Engineer: The target is a cupin from Actinomycetes, with this sequence: MTDIDVIAREHLSAAGSATHGRSAAMVAQDGPLRQTVLALRAGSVLGEHNAPLAASIYVLEGSVTVVSASGRLVVNENQLEIIPQERHSVEANEDSVFLLTAVTETHLDSGSSKA

The starting design is a 74-residue minibinder: SRLVIYTVDREVEKDGTKIYTVKTDGITYYLKLDKNNTITEAKSDKGEDAFDFAVYFMPAFGNPKSGTYTQRVN

Co-folded model of the target and the binder:
Amino acid sequence: MTDIDVIAREHLSAAGSATHGRSAAMVAQDGPLRQTVLALRAGSVLGEHNAPLAASIYVLEGSVTVVSASGRLVVNENQLEIIPQERHSVEANEDSVFLLTAVTETHLDSGSSKA
Amino acid sequence: SRLVIYTVDREVEKDGTKIYTVKTDGITYYLKLDKNNTITEAKSDKGEDAFDFAVYFMPAFGNPKSGTYTQRVN
């Protein structure tokens, strides 16, 4: 059992003291399903990166903006949004912690070629 | 979309710390995760911060063992 409330509080505190204002940990994995708690100090940015096959963001505390080619999407506390399947960044409008849920397609060994 | 190949080398220390060397797209990434899977270090072979890569890699692969992985990326 994972206590998200405890983990979120810990990562908010860690982000506040971190050099780059960020703290993150993967808290769940089940096959292709992955869940990561990520905290950003106000004004910090999780820079542009690739999207997994499918992903959502659920804001546990604070407010963030998801920025992609599709535009800007503000996600506030207790809101859940689908992340577009494109490169994106996450900007912290205030001290924030959120749960990223991702589904991905990853294949072990070079002999496997399924895309 | 395209296929991306990752070469992953993982070493697990006695205290549960995971040390990753991940090679992809001509870049080598050095990642360190503690026993609770918190990212404690992320840098590239050029010495640049790689936290953004680590946040992508961690959900994409979880706690992978050493090996070669293929992933479709849009």
């Amino acid at each position: 059992m994972t206590d998200i409330d405890v983990i979120a509080r810990e990562h908010l505190s860690a982000a506040g003291s971190a050099t780059h204002g960020r703290s993150a940990a993967m808290v769940a994995q089940d096959g292709p399903l992955r869940q990561t708690v990520l905290a950003l100090r106000a004004g910090s940015v999780l820079g542009e990166h690739n999207a997994p096959l499918a992903a959502s963001i659920y804001v546990l505390e604070g407010s963030v903006t998801v920025v992609s080619a599709s535009g800007r999407l503000v996600v506030n506390e207790n809101q859940l949004e689908i992340i577009p399947q494109e490169r994106h960044s996450v900007e912290a409008n205030e001290d924030s912690v959120f749960l990223l849920t991702a589904v991905t397609e990853t294949h072990l060994d070079s002999g496997s070629s399924k895309a | 979309s395209r296929l991306v190949i990752y070469t992953v080398d993982r070493e697990v220390e006695k205290d549960g710390t995971k040390i990753y060397t991940v090679k992809t797209d001509g870049i080598t990434y050095y990642l360190k995760l503690d026993k609770n899977n918190t990212i404690t270090e992320a840098k590239s072979d050029k010495g640049e911060d790689a936290f953004d890569f680590a946040v992508y890699f961690m959900p994409a692969f979880g706690n992978p063992k050493s090996g070669t992985y293929t992933q479709r990326v849009n």

How does it sit?

Analyst: Its first helix lies across the target's strands, with Phe51, Val55 and Met58 making nonpolar contacts. Binder Asp49 and Asp52 form salt bridges with target Arg22. The backbones of binder Asn37 and Ile39 pair with target Met26 and Ala24, while the binder's fifth strand follows target Thr104 to Asp109. All structures and outcomes here are computed from predicted complexes, not measured.

Engineer: What happens with Ile39Leu, Asp49Asn, Phe51Tyr and Tyr69Arg in the binder?

Analyst: This mutant is predicted to impair binding. Leu39 keeps its backbone pairing and Tyr51 hydrogen-bonds to target Ala24, but the binder shifts and both salt bridges to target Arg22 disappear. Arg69 also abandons the tyrosine's contacts along target Thr106 to Leu108. Either loss could contribute.

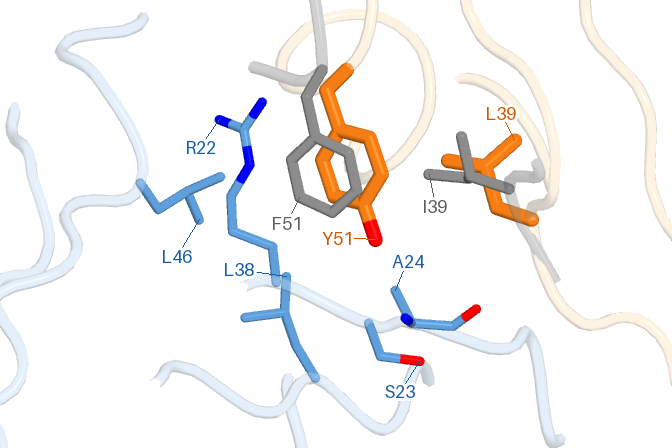
Phe51Tyr and Ile39Leu near target Arg22 and Ala24, with old side chains gray, new ones orange and target residues blue. Here and below, any dashes link polar atoms that lie close in one sampled model; a bond that most other predictions lack is treated as absent in the text.

Engineer: And Val55Phe with Tyr69Trp?

Analyst: The modelled interface deteriorates. Trp69 meets the same residues as tyrosine did. Phe55 extends to target Arg22, Ser23 and Ala24, while binder Phe51 loses the latter two, suggesting that the rings compete for one surface.

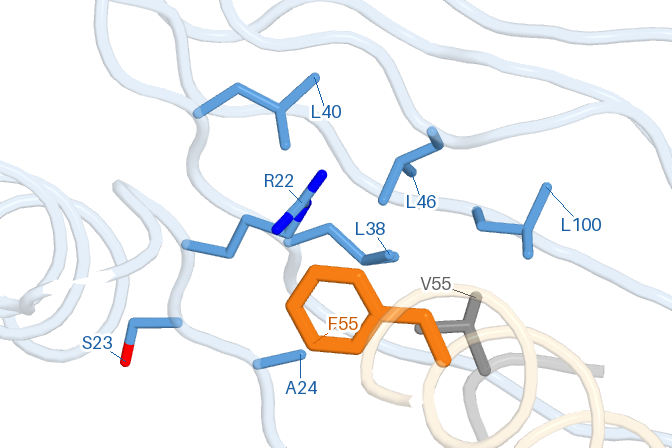
Val55Phe among target Arg22, Ala24, Leu38 and Leu46.

Engineer: What about Asp49Gly, Val55Gly, Lys65Arg and Arg72Phe?

Analyst: Together they are predicted to impair binding. Gly49 cannot form the salt bridge to target Arg22, and Gly55 gives up most of valine's contact with target Leu38 and Leu46. Glycine may also loosen the helix. Positions 65 and 72 are peripheral before and after.

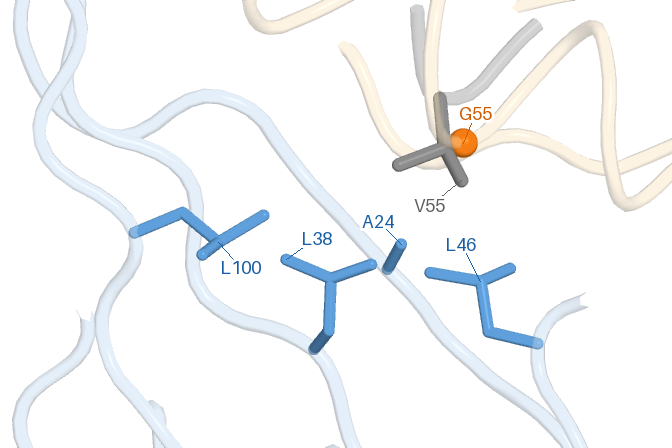
Val55Gly opposite target Leu38 and Leu46.

Engineer: How do the loop substitutions Asn36Leu and Thr38Phe fare?

Analyst: They make the modelled interface deteriorate. Phe38 rests against target His11 and Ala25, which threonine only grazed, and Leu36 stays marginal. Between them, binder Asn37 loses its backbone bond to target Met26, so the added bulk may disturb the loop's alignment.

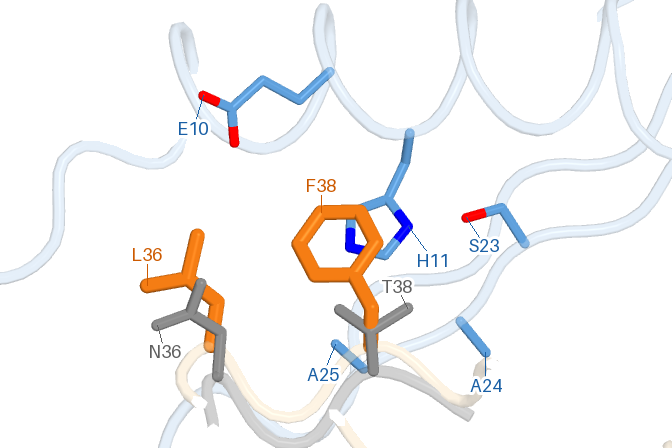
Thr38Phe and Asn36Leu near target His11 and Ala25.

Engineer: What do Tyr56Asn and Thr68Met do?

Analyst: Predicted binding is about unchanged. Position 56 trades target Asn50 for His49. Met68 keeps the bond to target Asp109, which runs between backbones and needs no particular side chain.

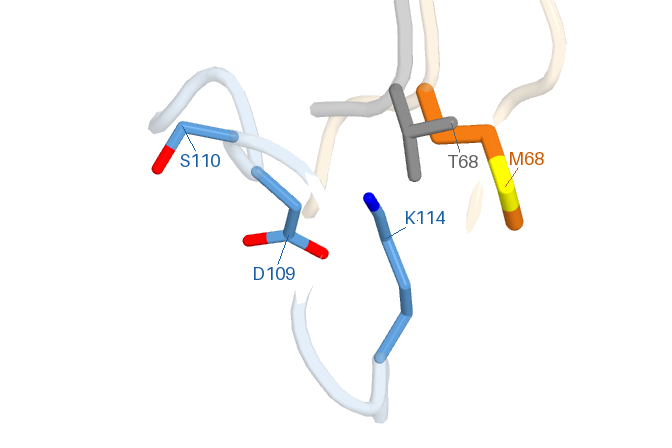
Thr68Met beside target Asp109 and Ser110.

Engineer: And Leu3Val, Asn37Trp, Thr68Val and Arg72Lys?

Analyst: The modelled interface holds level, so the start remains the running best. Trp37 and Val68 preserve their backbone bonds, and the tryptophan adds contact with target Met26 without evident net benefit. Val3 and Lys72 make no lasting contact.

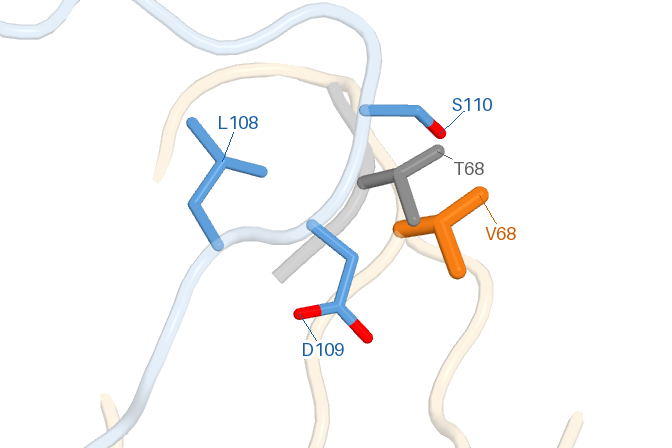
Thr68Val alongside target Leu108 and Asp109.

Engineer: What comes of Ala60Leu with Asn63Met?

Analyst: This pair is predicted to improve binding and becomes the running best. Met63 settles against target Met26, which asparagine only brushed, a plausible gain from matching nonpolar side chains. Leu60 loses alanine's backbone hydrogen bonds to target Arg34 and Thr106, so its contacts suggest no advantage, but neither substitution is tested alone.

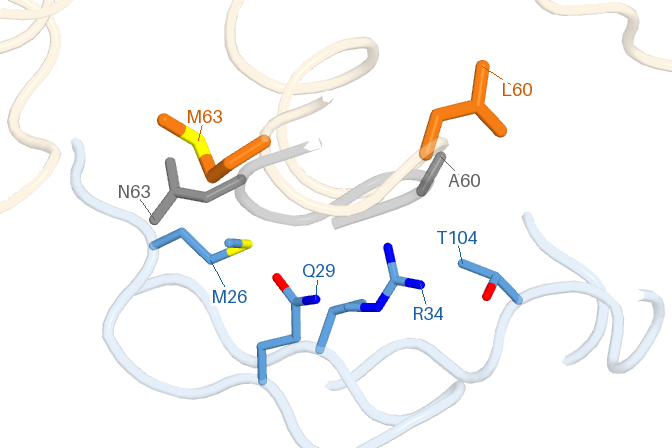
Ala60Leu and Asn63Met with target Met26, Gln29, Arg34 and Thr104.

Engineer: On that background, what about Thr38Met, Leu60Asp, Phe61Asp and Tyr69Asn?

Analyst: The modelled interface deteriorates. Met38 retains contact with target His11, but the aspartates merely skim target Gln29, and Asn69 loses tyrosine's contact with target Asp109. The binder shifts, separating its Pro59 from target Arg34 and its Met63 from target Met26. Adjacent negative charges may suit this part of the helix poorly.

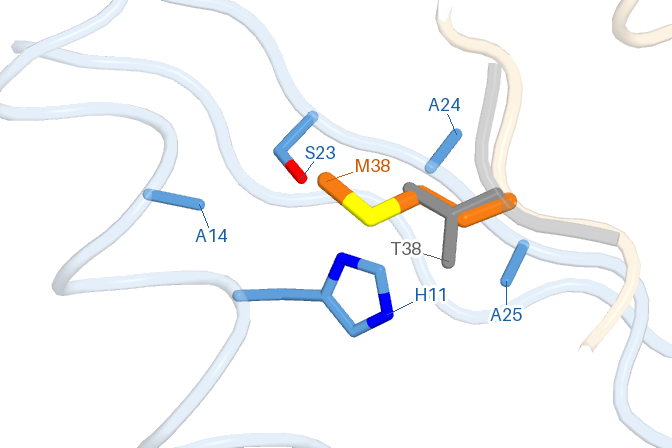
Thr38Met near target His11 and Ala25.

Engineer: And Pro59Met with Thr68Lys?

Analyst: The modelled interface improves, and both are carried forward. Proline touched target Arg34, whereas methionine reaches a nonpolar patch formed by target Pro52, Leu100 and Ala102. Covering that patch is the likelier explanation, since position 68 goes from faint contact to nothing persistent.

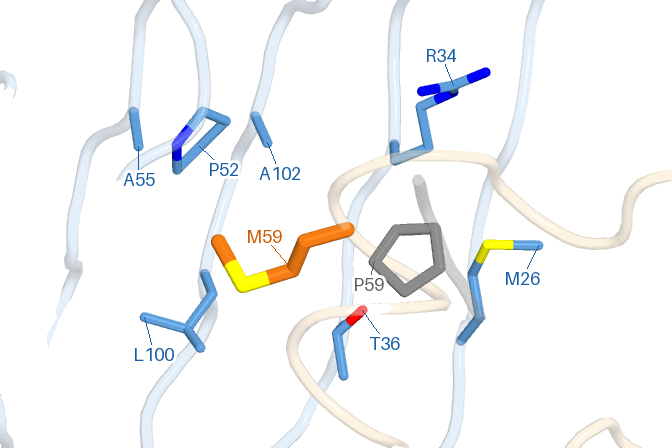
Pro59Met among target Arg34, Pro52, Leu100 and Ala102.

Engineer: How about Val4Glu, Thr7Val, Asp45Glu and Met59Leu?

Analyst: These are predicted to improve binding, giving a new running best. Leu59 keeps target Leu100 and Ala102, exchanges Pro52 for Thr36, and bonds through its backbone to target Arg34. Binder Met58 also regains target Ala25 and Met26. Compact leucine may fit better than flexible methionine, though the other substitutions could act indirectly from outside the interface.

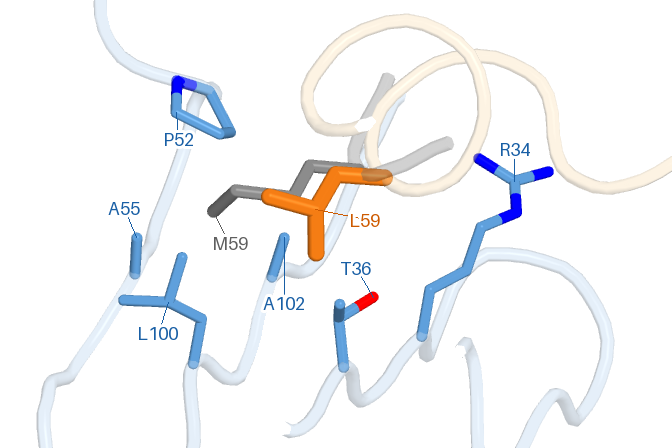
Met59Leu facing target Thr36, Leu100 and Ala102.

Engineer: What follows from Thr38Ile and Leu59Val?

Analyst: They are predicted to impair binding severely. Ile38 keeps target His11 and adds Ala25, but Val59 retains only target Thr36, losing Leu100, Ala102 and the bond to Arg34. Valine is probably too short for the patch, and its beta branching is less comfortable in a helix.

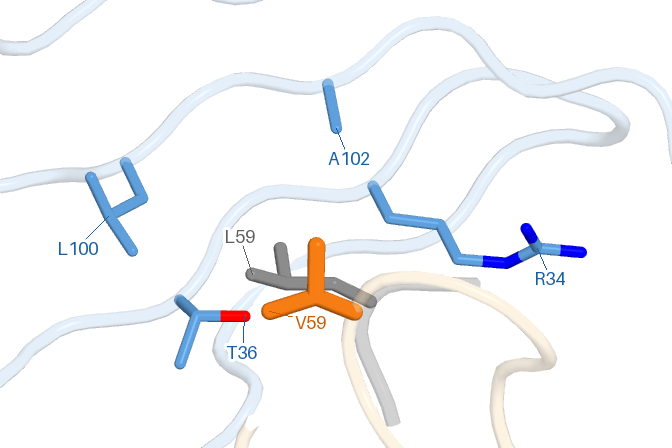
Leu59Val with target Arg34, Thr36, Leu100 and Ala102.

Engineer: What if Leu59Met and Leu60Ala restore earlier residues?

Analyst: The modelled interface deteriorates. Met59 has the same partners as leucine. Ala60 gains a backbone bond to target Thr106 but loses target Pro52, which Leu60 touches in the running best. That lost nonpolar contact may matter, as may methionine's different shape.

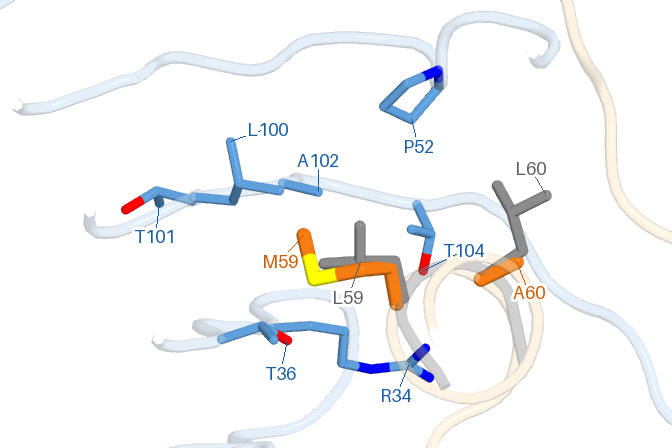
Leu59Met and Leu60Ala near target Arg34, Pro52 and Leu100.

Engineer: And Asn37Lys with Phe61Asp?

Analyst: Here the modelled interface deteriorates sharply. The direct contacts don't explain it: Lys37 adds a hydrogen bond to target Gln29, and Asp61 forms a salt bridge with target Arg34, which phenylalanine hardly reached. The cost may lie elsewhere, as binder Tyr56 loses target Leu46 and His49, and binder Leu59 loses target Leu100.

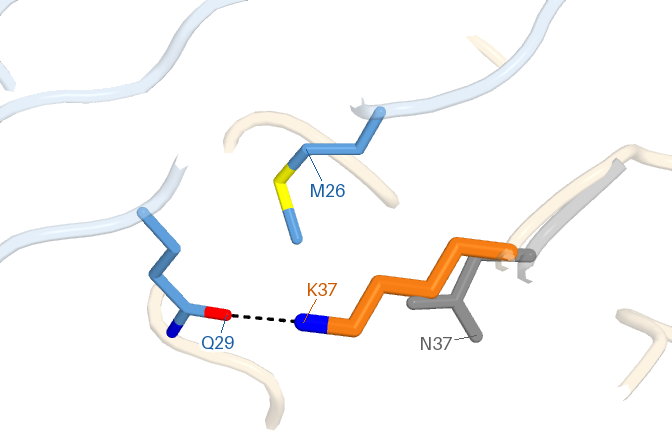
Asn37Lys beside target Met26 and Gln29.

Engineer: What about Arg2Lys, Leu59Met, Leu60Arg and Met63Asp?

Analyst: This combination is predicted to impair binding. Arg60 adds hydrogen bonds, but Lys2 drops arginine's salt bridge to target Glu105, Met59 loses target Thr36 and Ala102, and Asp63 leaves target Met26 for a backbone bond to Gln29. The new polar contacts apparently fail to repay those losses.

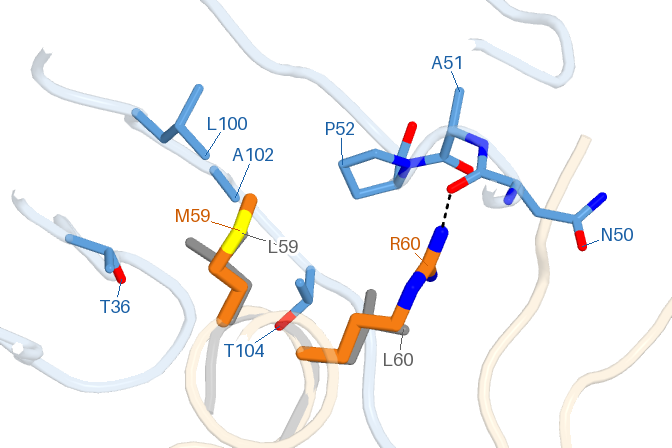
Leu60Arg and Leu59Met near target Asn50, Pro52 and Leu100.

Engineer: How does the mutant with Phe51Tyr, Met58Glu, Met63Phe and Val73Ile compare?

Analyst: Predicted binding stays about the same, and the running best stands. Phe63 and Ile73 keep their respective target partners, Met26 and Asn50. Tyr51 and Glu58 add hydrogen bonds to the target backbone at Ala24 and Met26, perhaps offset by binder Asn37 losing its backbone pairing and binder Leu59 losing target Leu100.

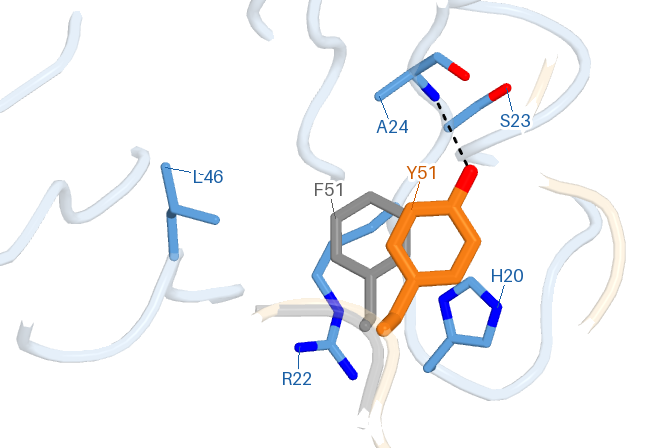
Phe51Tyr against target His20, Arg22, Ser23 and Ala24.

Engineer: And Leu3Ser with Arg72Ile?

Analyst: That pair is predicted to impair binding greatly. In the running best, Arg72 lies against target Leu53 and Glu105, whereas isoleucine has only a backbone bond to the latter. Binder Asn74 also loses its bond to target Asn50. Position 3 stays off the target, though serine could weaken the binder's own fold.

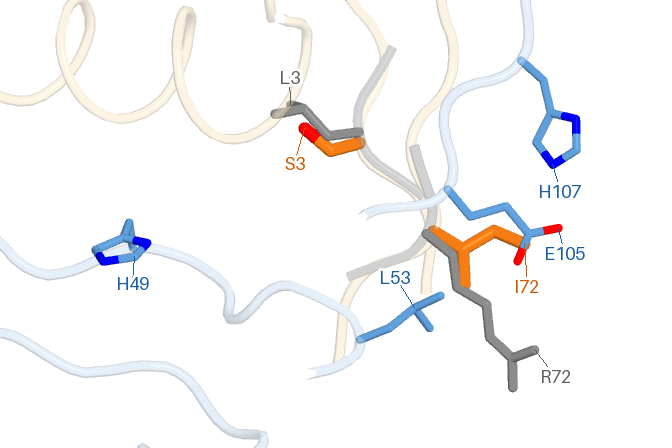
Arg72Ile and Leu3Ser, shown with target Leu53 and Glu105.

Engineer: What do Asp49Gln and Gln71Asn change?

Analyst: The modelled interface is about as good as before, and neither is kept. Gln49 replaces the salt bridge to target Arg22 with a hydrogen bond to His20, while Asn71 moves from target Thr104 to Thr106. These look like even exchanges of polar partners.

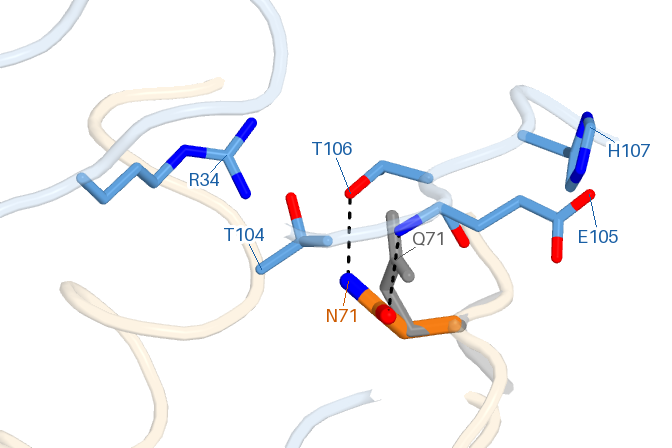
Gln71Asn alongside target Thr104, Glu105 and Thr106.

Engineer: And Arg2Tyr with Asp25Glu?

Analyst: They leave predicted binding essentially level. Tyr2 gives up the salt bridge to target Glu105, suggesting that this pairing contributes little. Position 25 remains out of contact.

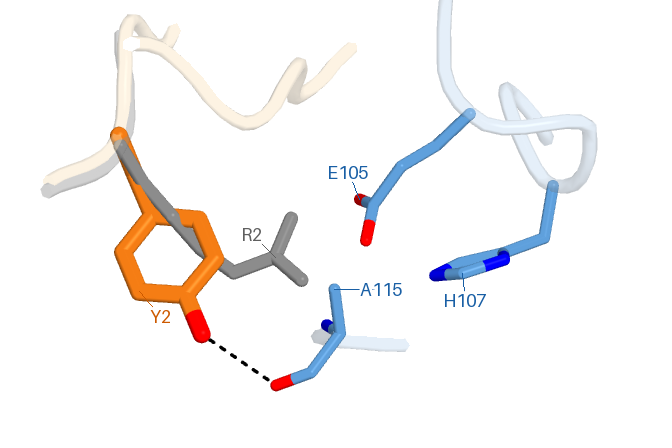
Arg2Tyr with target Glu105, His107 and Ala115.

Engineer: What happens with Phe51Trp and Gln71Tyr?

Analyst: The modelled interface deteriorates. Trp51 adds target Leu40 and Leu46 to phenylalanine's contacts, but Tyr71 loses glutamine's hydrogen bonds to target Thr104 and Glu105. Binder Arg72 also leaves target Leu53, so the bulky tyrosine may unseat the fifth strand.

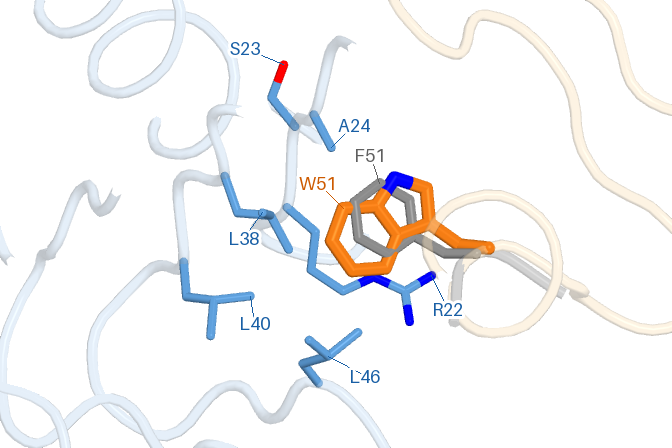
Phe51Trp among target Arg22, Ala24, Leu40 and Leu46.

Engineer: Which design is best overall?

Analyst: The one carrying Val4Glu, Thr7Val, Asp45Glu, Pro59Leu, Ala60Leu, Asn63Met and Thr68Lys. Together these are predicted to improve binding greatly over the start, and the interface is modelled with confidence.

Its sequence is: SRLEIYVVDREVEKDGTKIYTVKTDGITYYLKLDKNNTITEAKSEKGEDAFDFAVYFMLLFGMPKSGKYTQRVN

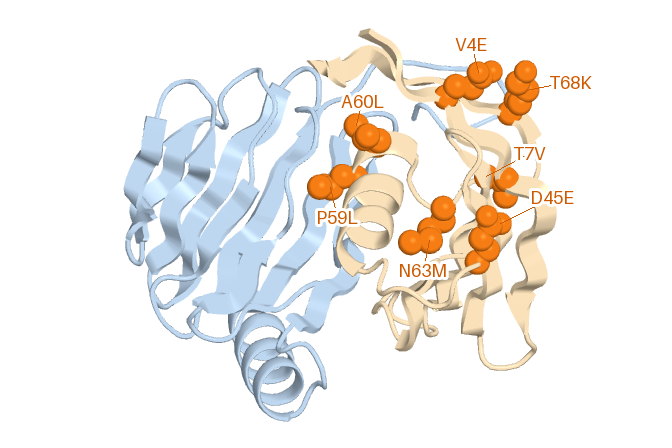
The final complex, with the target pale blue, the binder pale orange and side chains that differ from the start as orange spheres.

Engineer: So what does this target want from a binder?

Analyst: The predictions favor well-fitted nonpolar side chains around the end of the binder's helix: leucine at 59 against target Thr36, Leu100 and Ala102, leucine at 60 beside target Pro52, and methionine, or perhaps phenylalanine, at 63 on target Met26. Because the substitutions come in groups, each preference is an inference.

They also favor keeping the surrounding anchors. Binder Phe51 covers target Arg22 to Ala24, modest Val55 meets target Leu46, and Asp52 pairs with target Arg22, supported by aspartate or glutamine at 49. Binder positions 37 and 39 supply backbone pairing. The fifth strand does best with an amide at 71 and a long side chain such as arginine at 72.

The things to avoid, on these predictions, are valine at 59, aspartate at 60, 61 or 63, glycine or phenylalanine at 55, tyrosine at 71, and isoleucine at 72 together with serine at 3. An extra ring or salt bridge tends not to help when existing contacts are lost along with it.